User: The target is a BRCT domain-containing protein from Clostridium sardiniense, possibly just one domain of it. Where does the antibody Fv sit?

Target: MENNICKNIFDGKVIVFTGTMRESISKMREIAVNYGAKTPKAVSTRTNLVVVGKNPGKKLTKARELRIDVISEDEFWEKLSL

Starting Fv: VH: QVQLQQSGPELVRPGASVKMSCKASGYRSIVFFIHWVKQRPGQALEWIGMIIFFSGTITLNQKFRGKATLNVDKSSNTAYMQLSSLTSEDSAVYYCARLLGKRSYWGQGTTLTVSS VL: DIQMTQSPASLSASVGETVTITCRASENIGDYLTWYQQKQGKSPQLLVYNAKNLGEGVPSRFSGSGSGTQFSLKINSLQPEDFGGYFCQHDKYFSWTFGGGTKLEVK

The two are predicted to dock like this:
């Protein structure tokens, strides 16, 4: 089963990025899409993960209300690399 | 823990090409960023570019376009950098490195000497 | 492109003195700034990450501060082993920008 696993690392994931990060949000979304994610701007019931930087604002609040998993920007890369 | 082991020093003639390596061990990351950095004697560090180990995705400093070529070999967990059309200005120590928050890993450096 | 301006380029000080090195970013980089120490002929060693957090095993006489565009590394009560090179870095996942460095020399 030696596949192009890097292209599927986020397959099936709907990921919202919010807050100030060490990369622009646009760049973070672009990379995640290249690895199979959908990256809508808004948090919804379809969202699997919200990745937060500094001062994430209302999207974090909504993620909490919908009980969506929330991780930091560094944790996003470390955790999903397994 | 991550370890980055670089290939040994190189002495080459102007106009040649050289390929140096950076072997990563002790990691389990699918998305593993390796950066390459140049440092001439007594000078500041200069970022060359980065490559993601698993995908081969590259970001290259525009100054090194046409000079540096980055590659990976996933089967040996080794990143490679090739420098072409060498001149005395390419004489430097070259580092591979990874930084993710508090996790900082630097290879020991590869010294390149370009001598006529 | 983000520019990192580090000052001073060189600094002379005596053991026991307190020194401050500064780094300015050309635009707001939050707290995504790393400080390194580099001894001659050696790889860089992390001192401070995310502007103010000490790296593992780094003596408490080192401290980092700042956010946005202005950052400082302070070394209290210099020890003989503290002389050498220091530089800042804005570290993005996919690109890096280094400051020009500071050479800290014994007076």
């Amino acid at each position: 089963m030696e596949n192009n696993i890097c292209k599927n690392i986020f397959d099936g994931k709907v990921i919202v990025f919010t807050g100030t990060m060490r990369e622009s949000i646009s760049k973070m979304r672009e990379i995640a899409v290249n690895y199979g994610a959908k990256t809508p701007k808004a948090v919804s019931t379809r969202t699997n993960l919200v990745v937060v930087g500094k001062n994430p604002g209302k999207k974090l609040t909504k993620a909490r209300e919908l009980r969506i998993d929330v991780i930091s920007e560094d944790e996003f890369w470390e955790k999903l690399s397994l | 823990q991550v370890q980055l082991q670089q290939s040994g020093p190189e002495l080459v003639r102007p106009g040649a090409s050289v390929k140096m390596s950076c072997k990563a061990s002790g990691y389990r990351s699918i998305v593993f960023f390796i950066h390459w950095v140049k440092q001439r004697p007594g000078q500041a560090l200069e970022w060359i570019g980065m490559i993601i180990f698993f995908s081969g995705t590259i970001t290259l400093n525009q100054k090194f376009r046409g000079k540096a070529t980055l590659n990976v070999d996933k089967s040996s967990n080794t990143a490679y950098m090739q420098l072409s059309s060498l001149t005395s200005e390419d004489s430097a120590v070259y580092y591979c490195a990874r930084l993710l928050g508090k996790r900082s890993y630097w290879g020991q450096g590869t010294t390149l000497t370009v001598s006529s | 492109d983000i520019q990192m301006t580090q000052s001073p380029a060189s600094l002379s000080a005596s053991v026991g003195e307190t020194v401050t090195i500064t780094c300015r970013a050309s635009e707001n980089i939050g707290d995504y700034l790393t400080w390194y120490q580099q001894k001659q002929g050696k790889s860089p060693q992390l001192l401070v990450y995310n502007a103010k957090n000490l790296g593992e095993g780094v003596p408490s006489r080192f401290s980092g501060s700042g956010s946005g565009t202005q950052f400082s590394l302070k070394i209290n009560s210099l020890q003989p082993e503290d002389f050498g090179g220091y530089f800042c870095q804005h570290d993005k996942y996919f690109s890096w920008t280094f400051g020009g460095g500071t050479k800290l020399e014994v007076k």

Advisor: It covers a patch of helices and loops mixing charged and hydrophobic side chains. All structures and outcomes here are computed, and only experiments could confirm them. Numbering runs sequentially along each chain; antibody residues are marked VH or VL, and unmarked ones belong to the target.

User: The first candidate is VH Phe54Val/VL Tyr93Asn. The phenylalanine rests on Ile5 and Cys6, while the tyrosine lies against Arg22, Glu23, Met28 and Trp77 and hydrogen-bonds to Glu73 and Asp74. What happens?

Advisor: Predicted affinity falls sharply. No reliable pose emerges, so neither edit can be singled out.

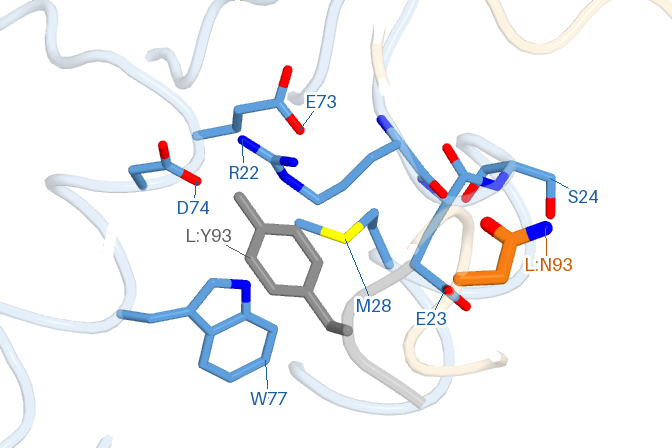
VL Tyr93Asn is overlaid on the parent pose near Arg22, Glu73 and Trp77, with the old side chain gray, the new orange and the target blue. Throughout, dashed lines are the polar contacts of just the one model drawn; the text follows the consensus of the predictions, so the two can differ.

User: What about VH Phe32Val/VL Tyr32Trp? The phenylalanine has no stable contact; the tyrosine meets Met21 and Arg22 and hydrogen-bonds to Glu73 and the Thr20 backbone.

Advisor: The pair is predicted to boost binding and becomes the parent sequence. VH Val32 nestles against Trp77 and Leu80. VL Trp32 gives up the hydrogen bonds but covers Thr20, Met21, Arg22 and Lys54. Broader packing at either position may explain the gain.

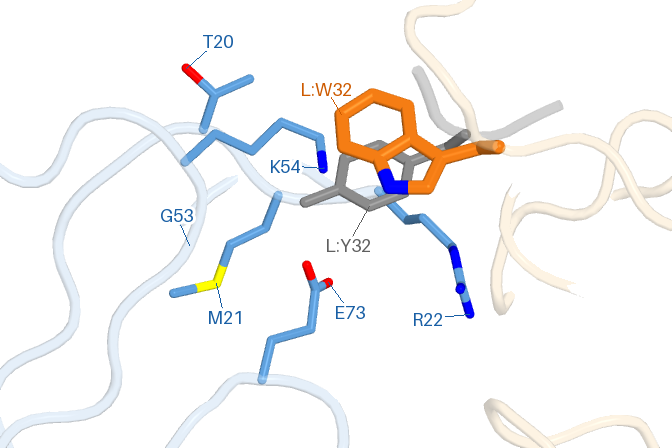
VL Tyr32Trp is shown with Thr20, Met21, Arg22 and Lys54.

User: And VH Phe53Trp/Leu100Ala? The phenylalanine makes no lasting contact, and the leucine leans on Trp77.

Advisor: This is predicted to be harmful. VH Trp53 finds no steady partner, and VH Ala100 only grazes Ser81, probably being too short to cover Trp77.

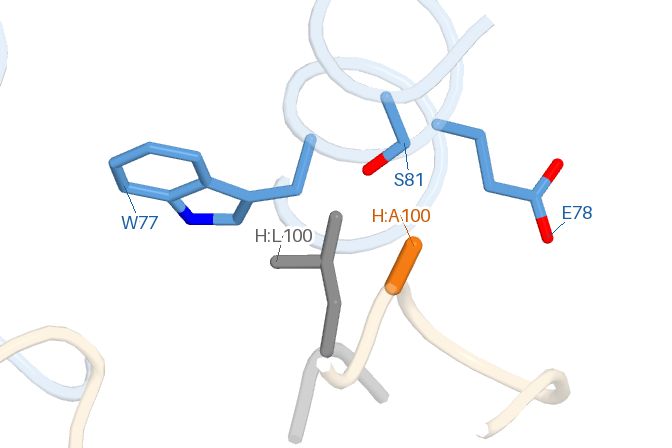
VH Leu100Ala is shown with Trp77, Glu78 and Ser81.

User: How does VH Phe54Pro/VL Tyr93Asn fare? The phenylalanine now touches Lys7, Asn34 and Tyr35; the tyrosine spans Arg22, Glu23, Met28, Glu73 and Trp77.

Advisor: Predicted affinity holds about level, and the parent sequence stays. The pose shifts, with VH Pro54 on Asn34 and VL Asn93 bonded backbone to backbone with Arg22. New contacts, including VH Ser55 with Glu30, may offset the lost rings.

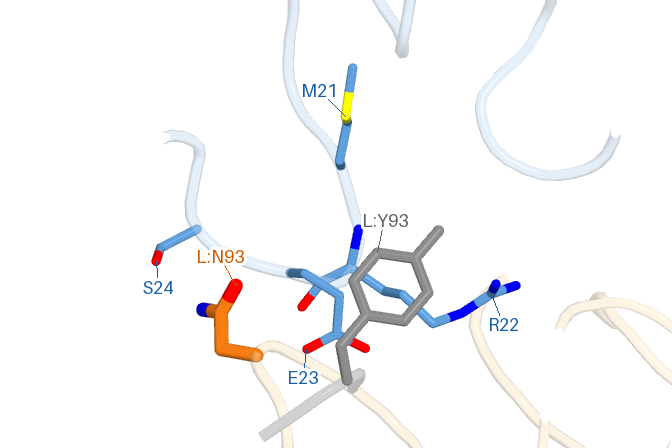
VL Tyr93Asn is shown near Arg22 and Glu23, with the old binder overlaid on the new pose.

User: Consider VH Arg28Trp/Val32Arg/Leu100Ile with VL Lys92Asn. The arginine brushes Ser81 and Leu82, the valine meets Trp77 and Leu80, the leucine Trp77, and the lysine Glu23.

Advisor: These are predicted to diminish binding greatly, leaving no dependable pose. Putting a charge against Trp77 and Leu80 could be costly, but four simultaneous edits obscure the cause.

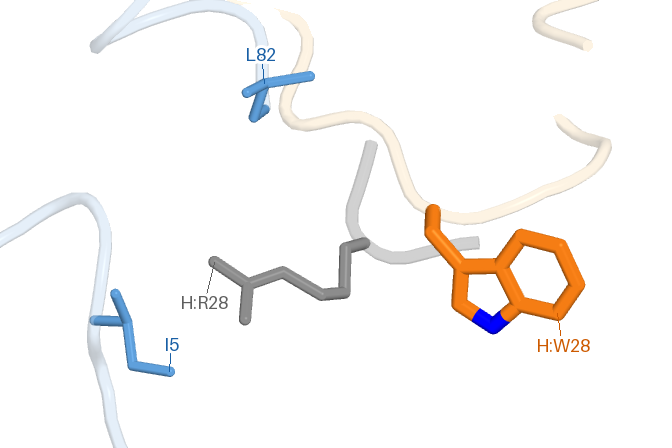
VH Arg28Trp is overlaid on the parent pose near Ile5 and Leu82.

User: What of VH Arg98His/Leu100Asn? The arginine hydrogen-bonds to Ser81, and the leucine sits on Trp77.

Advisor: Predicted affinity falls. Both replacements merely skim the target, and VL Tyr93 loses Met28 and Glu73. Histidine may lack the reach, and polar asparagine may cover Trp77 poorly.

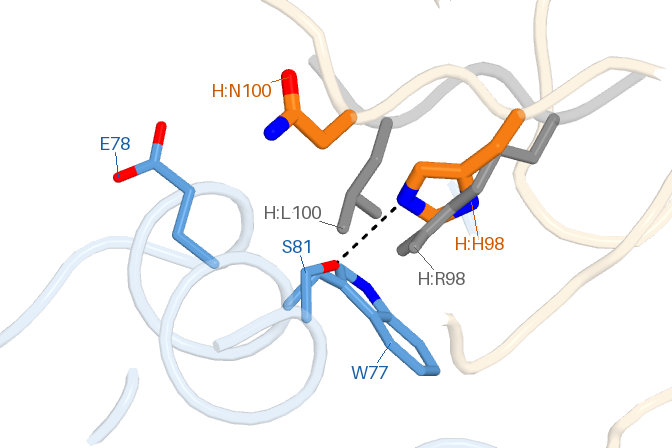
VH Arg98His/Leu100Asn is shown with Trp77, Glu78 and Ser81.

User: Take VH Ser29Phe/Ile30Asn/Phe53Trp/Gly101Pro. The serine grazes Leu82, the isoleucine Cys6 and Leu80 to Leu82, and the glycine Arg22 and Asp74; the phenylalanine has no steady partner.

Advisor: Predicted affinity rises, making this the parent sequence. VH Phe29 touches Asn3 and pairs with the Ile5 backbone, while VH Asn30 hydrogen-bonds to Tyr35 and the Leu80 backbone. VH Pro101 fits against Asp74, Trp77 and Glu78, and VH Trp53 just reaches Asn4. Firmer contacts from two loops probably share the credit.

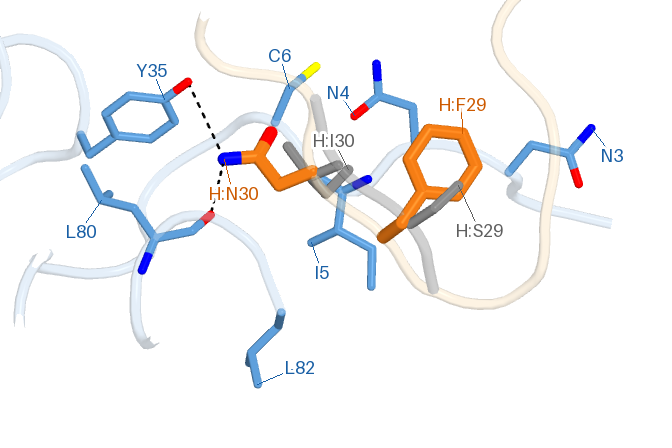
VH Ser29Phe/Ile30Asn is shown with Asn3, Ile5, Tyr35 and Leu80.

User: What follows from VH Arg28Ser/Phe29Tyr/Leu100Met with VL Asp91Gly? The arginine and phenylalanine contact Ile5, the latter also Asn3; the leucine meets Ser81, and the aspartate forms a salt bridge with Arg22.

Advisor: The set is predicted to be very harmful, and no pose is trustworthy. Losing the salt bridge is a plausible but unproven cause.

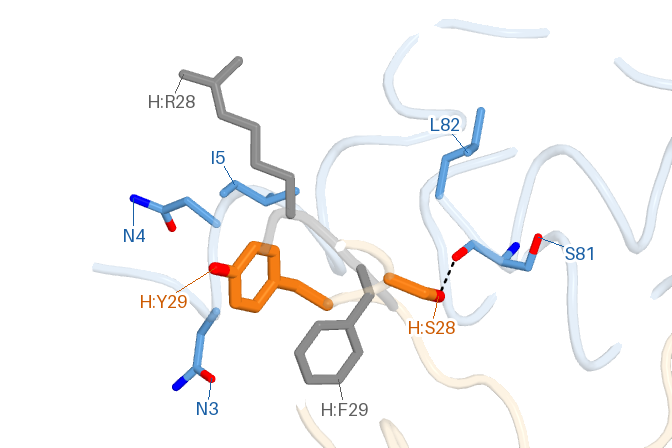
VH Arg28Ser/Phe29Tyr is shown with Asn3, Asn4 and Ile5.

User: And VL Asn50Asp/Tyr93Val? The asparagine hydrogen-bonds to Arg22 and Asp74; the tyrosine lies along Arg22, Glu23 and Trp77.

Advisor: Predicted affinity falls steeply. VL Val93 keeps the same partners. VL Asp50 gains a salt bridge to Arg22 but sits near Asp74, so repulsion between like charges is the likelier problem.

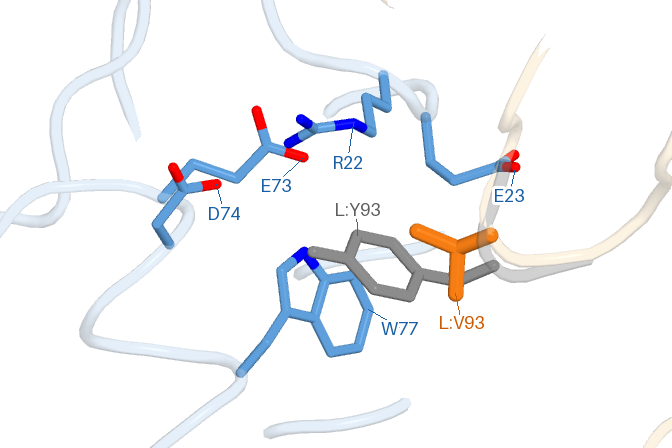
VL Tyr93Val is shown with Arg22, Glu23 and Trp77.

User: How about VH Tyr27Arg/Asn30Gly? The tyrosine skims Met1; the asparagine touches Ile5 and Ile9 and bonds to Tyr35 and the Leu80 backbone.

Advisor: They are predicted to diminish binding. VH Arg27 holds nothing steadily, and VH Gly30 keeps only glancing contacts. The missing side chain and lost hydrogen bonds probably matter most.

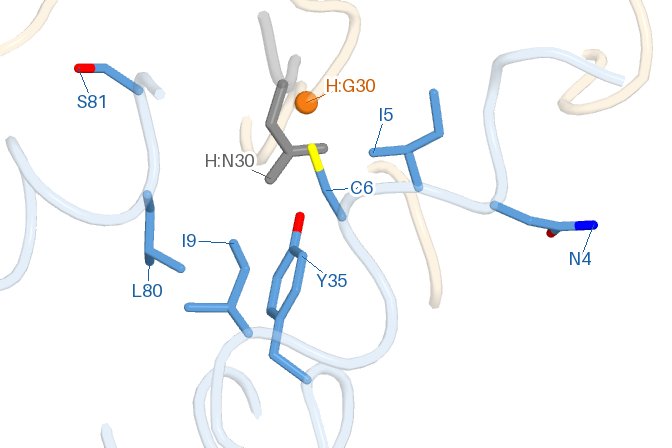
VH Asn30Gly is shown with Ile5, Ile9, Tyr35 and Leu80.

User: What does VH Phe54Gln/Pro101Lys do? The phenylalanine rests on Lys7 and Asn34, the proline on Asp74, Trp77 and Glu78.

Advisor: It is predicted to be strongly harmful. In a shifted pose, VH Gln54 hardly contacts the target, and VH Lys101 forms a salt bridge with Glu78 but leaves Trp77. VH Asn30 also loses its Leu80 bond. The new charge pair apparently cannot repay those losses.

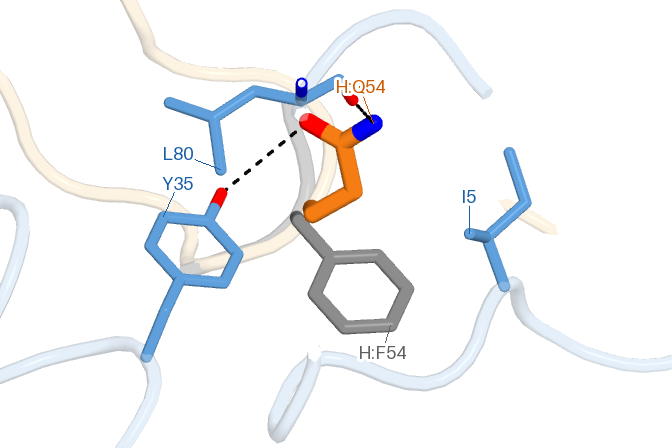
VH Phe54Gln is shown near Ile5, Tyr35 and Leu80, with the old binder overlaid on the new pose.

User: And VL Gly30Tyr/Tyr93Asn? The glycine has no regular contact; the tyrosine meets Arg22, Glu23 and Trp77.

Advisor: This is predicted to be helpful and becomes the parent sequence. VL Tyr30 lies against Thr20 and Lys54, and VL Asn93 again pairs with the Arg22 backbone. The added ring may drive the gain, though neither edit appears alone.

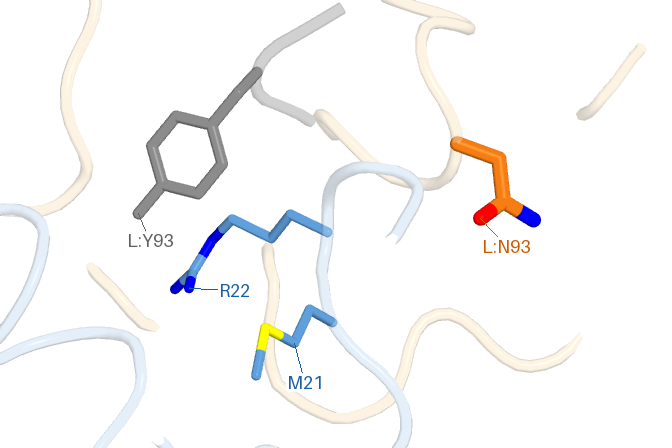
VL Tyr93Asn is shown near Met21 and Arg22, with the old binder overlaid on the new pose.

User: What about VH Arg28Asn/Phe54Pro? The arginine touches Cys6; the phenylalanine spans Ile5, Lys7, Asn34 and Tyr35.

Advisor: The pair is predicted to be harmless but no improvement, so it is not kept. The pose moves, leaving VH Pro54 on Tyr35 and VH Asn28 brushing Leu82. Fresh packing by VH Val31 and VH Phe33 on Leu80 may compensate.

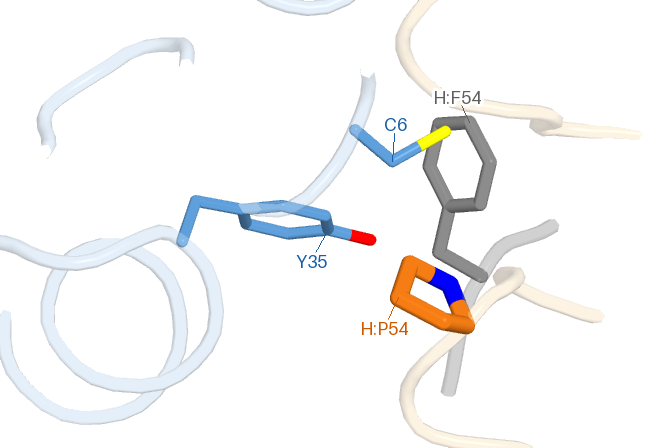
VH Phe54Pro is shown near Cys6 and Tyr35, with the old binder overlaid on the new pose.

User: Consider VH Phe29Leu/Asn30Arg/Pro101Leu with VL Trp32Tyr. The phenylalanine bonds to the Asn4 and Cys6 backbones, the asparagine to those of Leu80 and Leu82. The proline meets Arg22 and Trp77, and the tryptophan covers Thr20 to Arg22 and Lys54.

Advisor: Predicted affinity falls. VH Leu29 loses its backbone bonds, and VH Arg30 bonds to the Lys79 backbone instead. VH Leu101 keeps Trp77, while VL Tyr32 trades Thr20 for a Glu73 hydrogen bond. A looser CDR-H1 may be responsible.

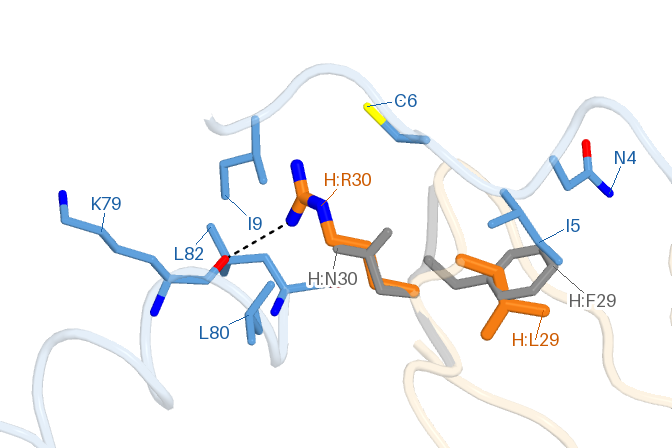
VH Phe29Leu/Asn30Arg is shown with Asn4, Cys6, Lys79 and Leu80.

User: And VH Tyr27His/Phe54Trp? The tyrosine has a backbone hydrogen bond with Asn4; the phenylalanine covers Ile5, Lys7, Asn34 and Tyr35.

Advisor: Predicted affinity is essentially unchanged, and the parent sequence stands. VH Trp54 keeps those partners and adds a hydrogen bond to Tyr35, while VH His27 loses the Asn4 bond. The two may cancel.

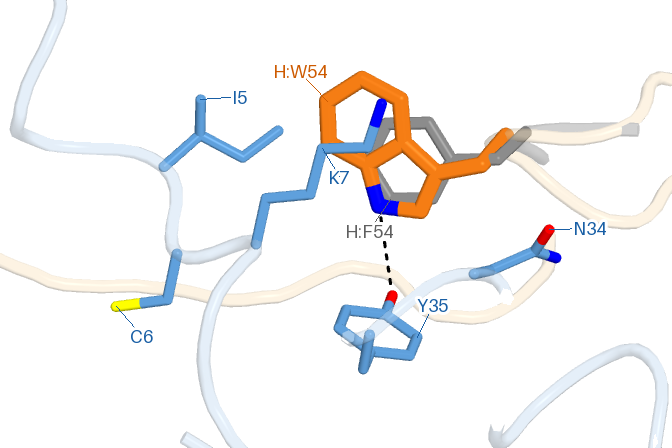
VH Phe54Trp is shown with Ile5, Lys7, Asn34 and Tyr35.

User: Which design is best overall?

Advisor: The one carrying VH Ser29Phe/Ile30Asn/Phe32Val/Phe53Trp/Gly101Pro and VL Gly30Tyr/Tyr32Trp/Tyr93Asn. Its predicted binding far exceeds that of the starting Fv, with moderate confidence in the modelled interface.

Final Fv: VH: QVQLQQSGPELVRPGASVKMSCKASGYRFNVVFIHWVKQRPGQALEWIGMIIWFSGTITLNQKFRGKATLNVDKSSNTAYMQLSSLTSEDSAVYYCARLLPKRSYWGQGTTLTVSS VL: DIQMTQSPASLSASVGETVTITCRASENIYDWLTWYQQKQGKSPQLLVYNAKNLGEGVPSRFSGSGSGTQFSLKINSLQPEDFGGYFCQHDKNFSWTFGGGTKLEVK

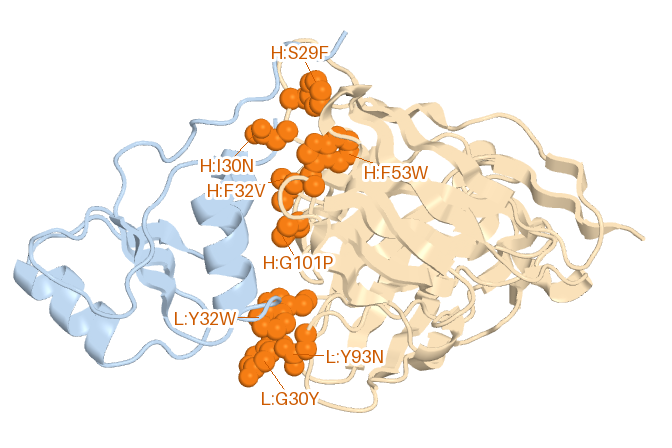
The final complex shows the target in pale blue, the binder in pale orange and the changed side chains as orange spheres.

User: What does this target want from a binder?

Advisor: The predictions favor nonpolar cover for Trp77 and Leu80, supplied by VH Val32, VH Phe33, VH Leu100 and VH Pro101, and aromatic rings at VL 30 and VL 32 against Thr20 and Lys54. They also favor VH Phe29 and VH Asn30, whose hydrogen bonds tie down both ends of the target chain. Salt bridges persist from VL Asp91 to Arg22, VL Asp31 to Lys54 and VH Arg103 to Glu78. VH 54 accommodates phenylalanine, tryptophan or proline, and VL 93 need not be aromatic.

Since edits always come in groups, the cautions are inferences: avoid an acid at VL 50 beside Asp74, small or polar residues at VH 100, glycine or arginine at VH 30, and trading packing on Trp77 for a charge.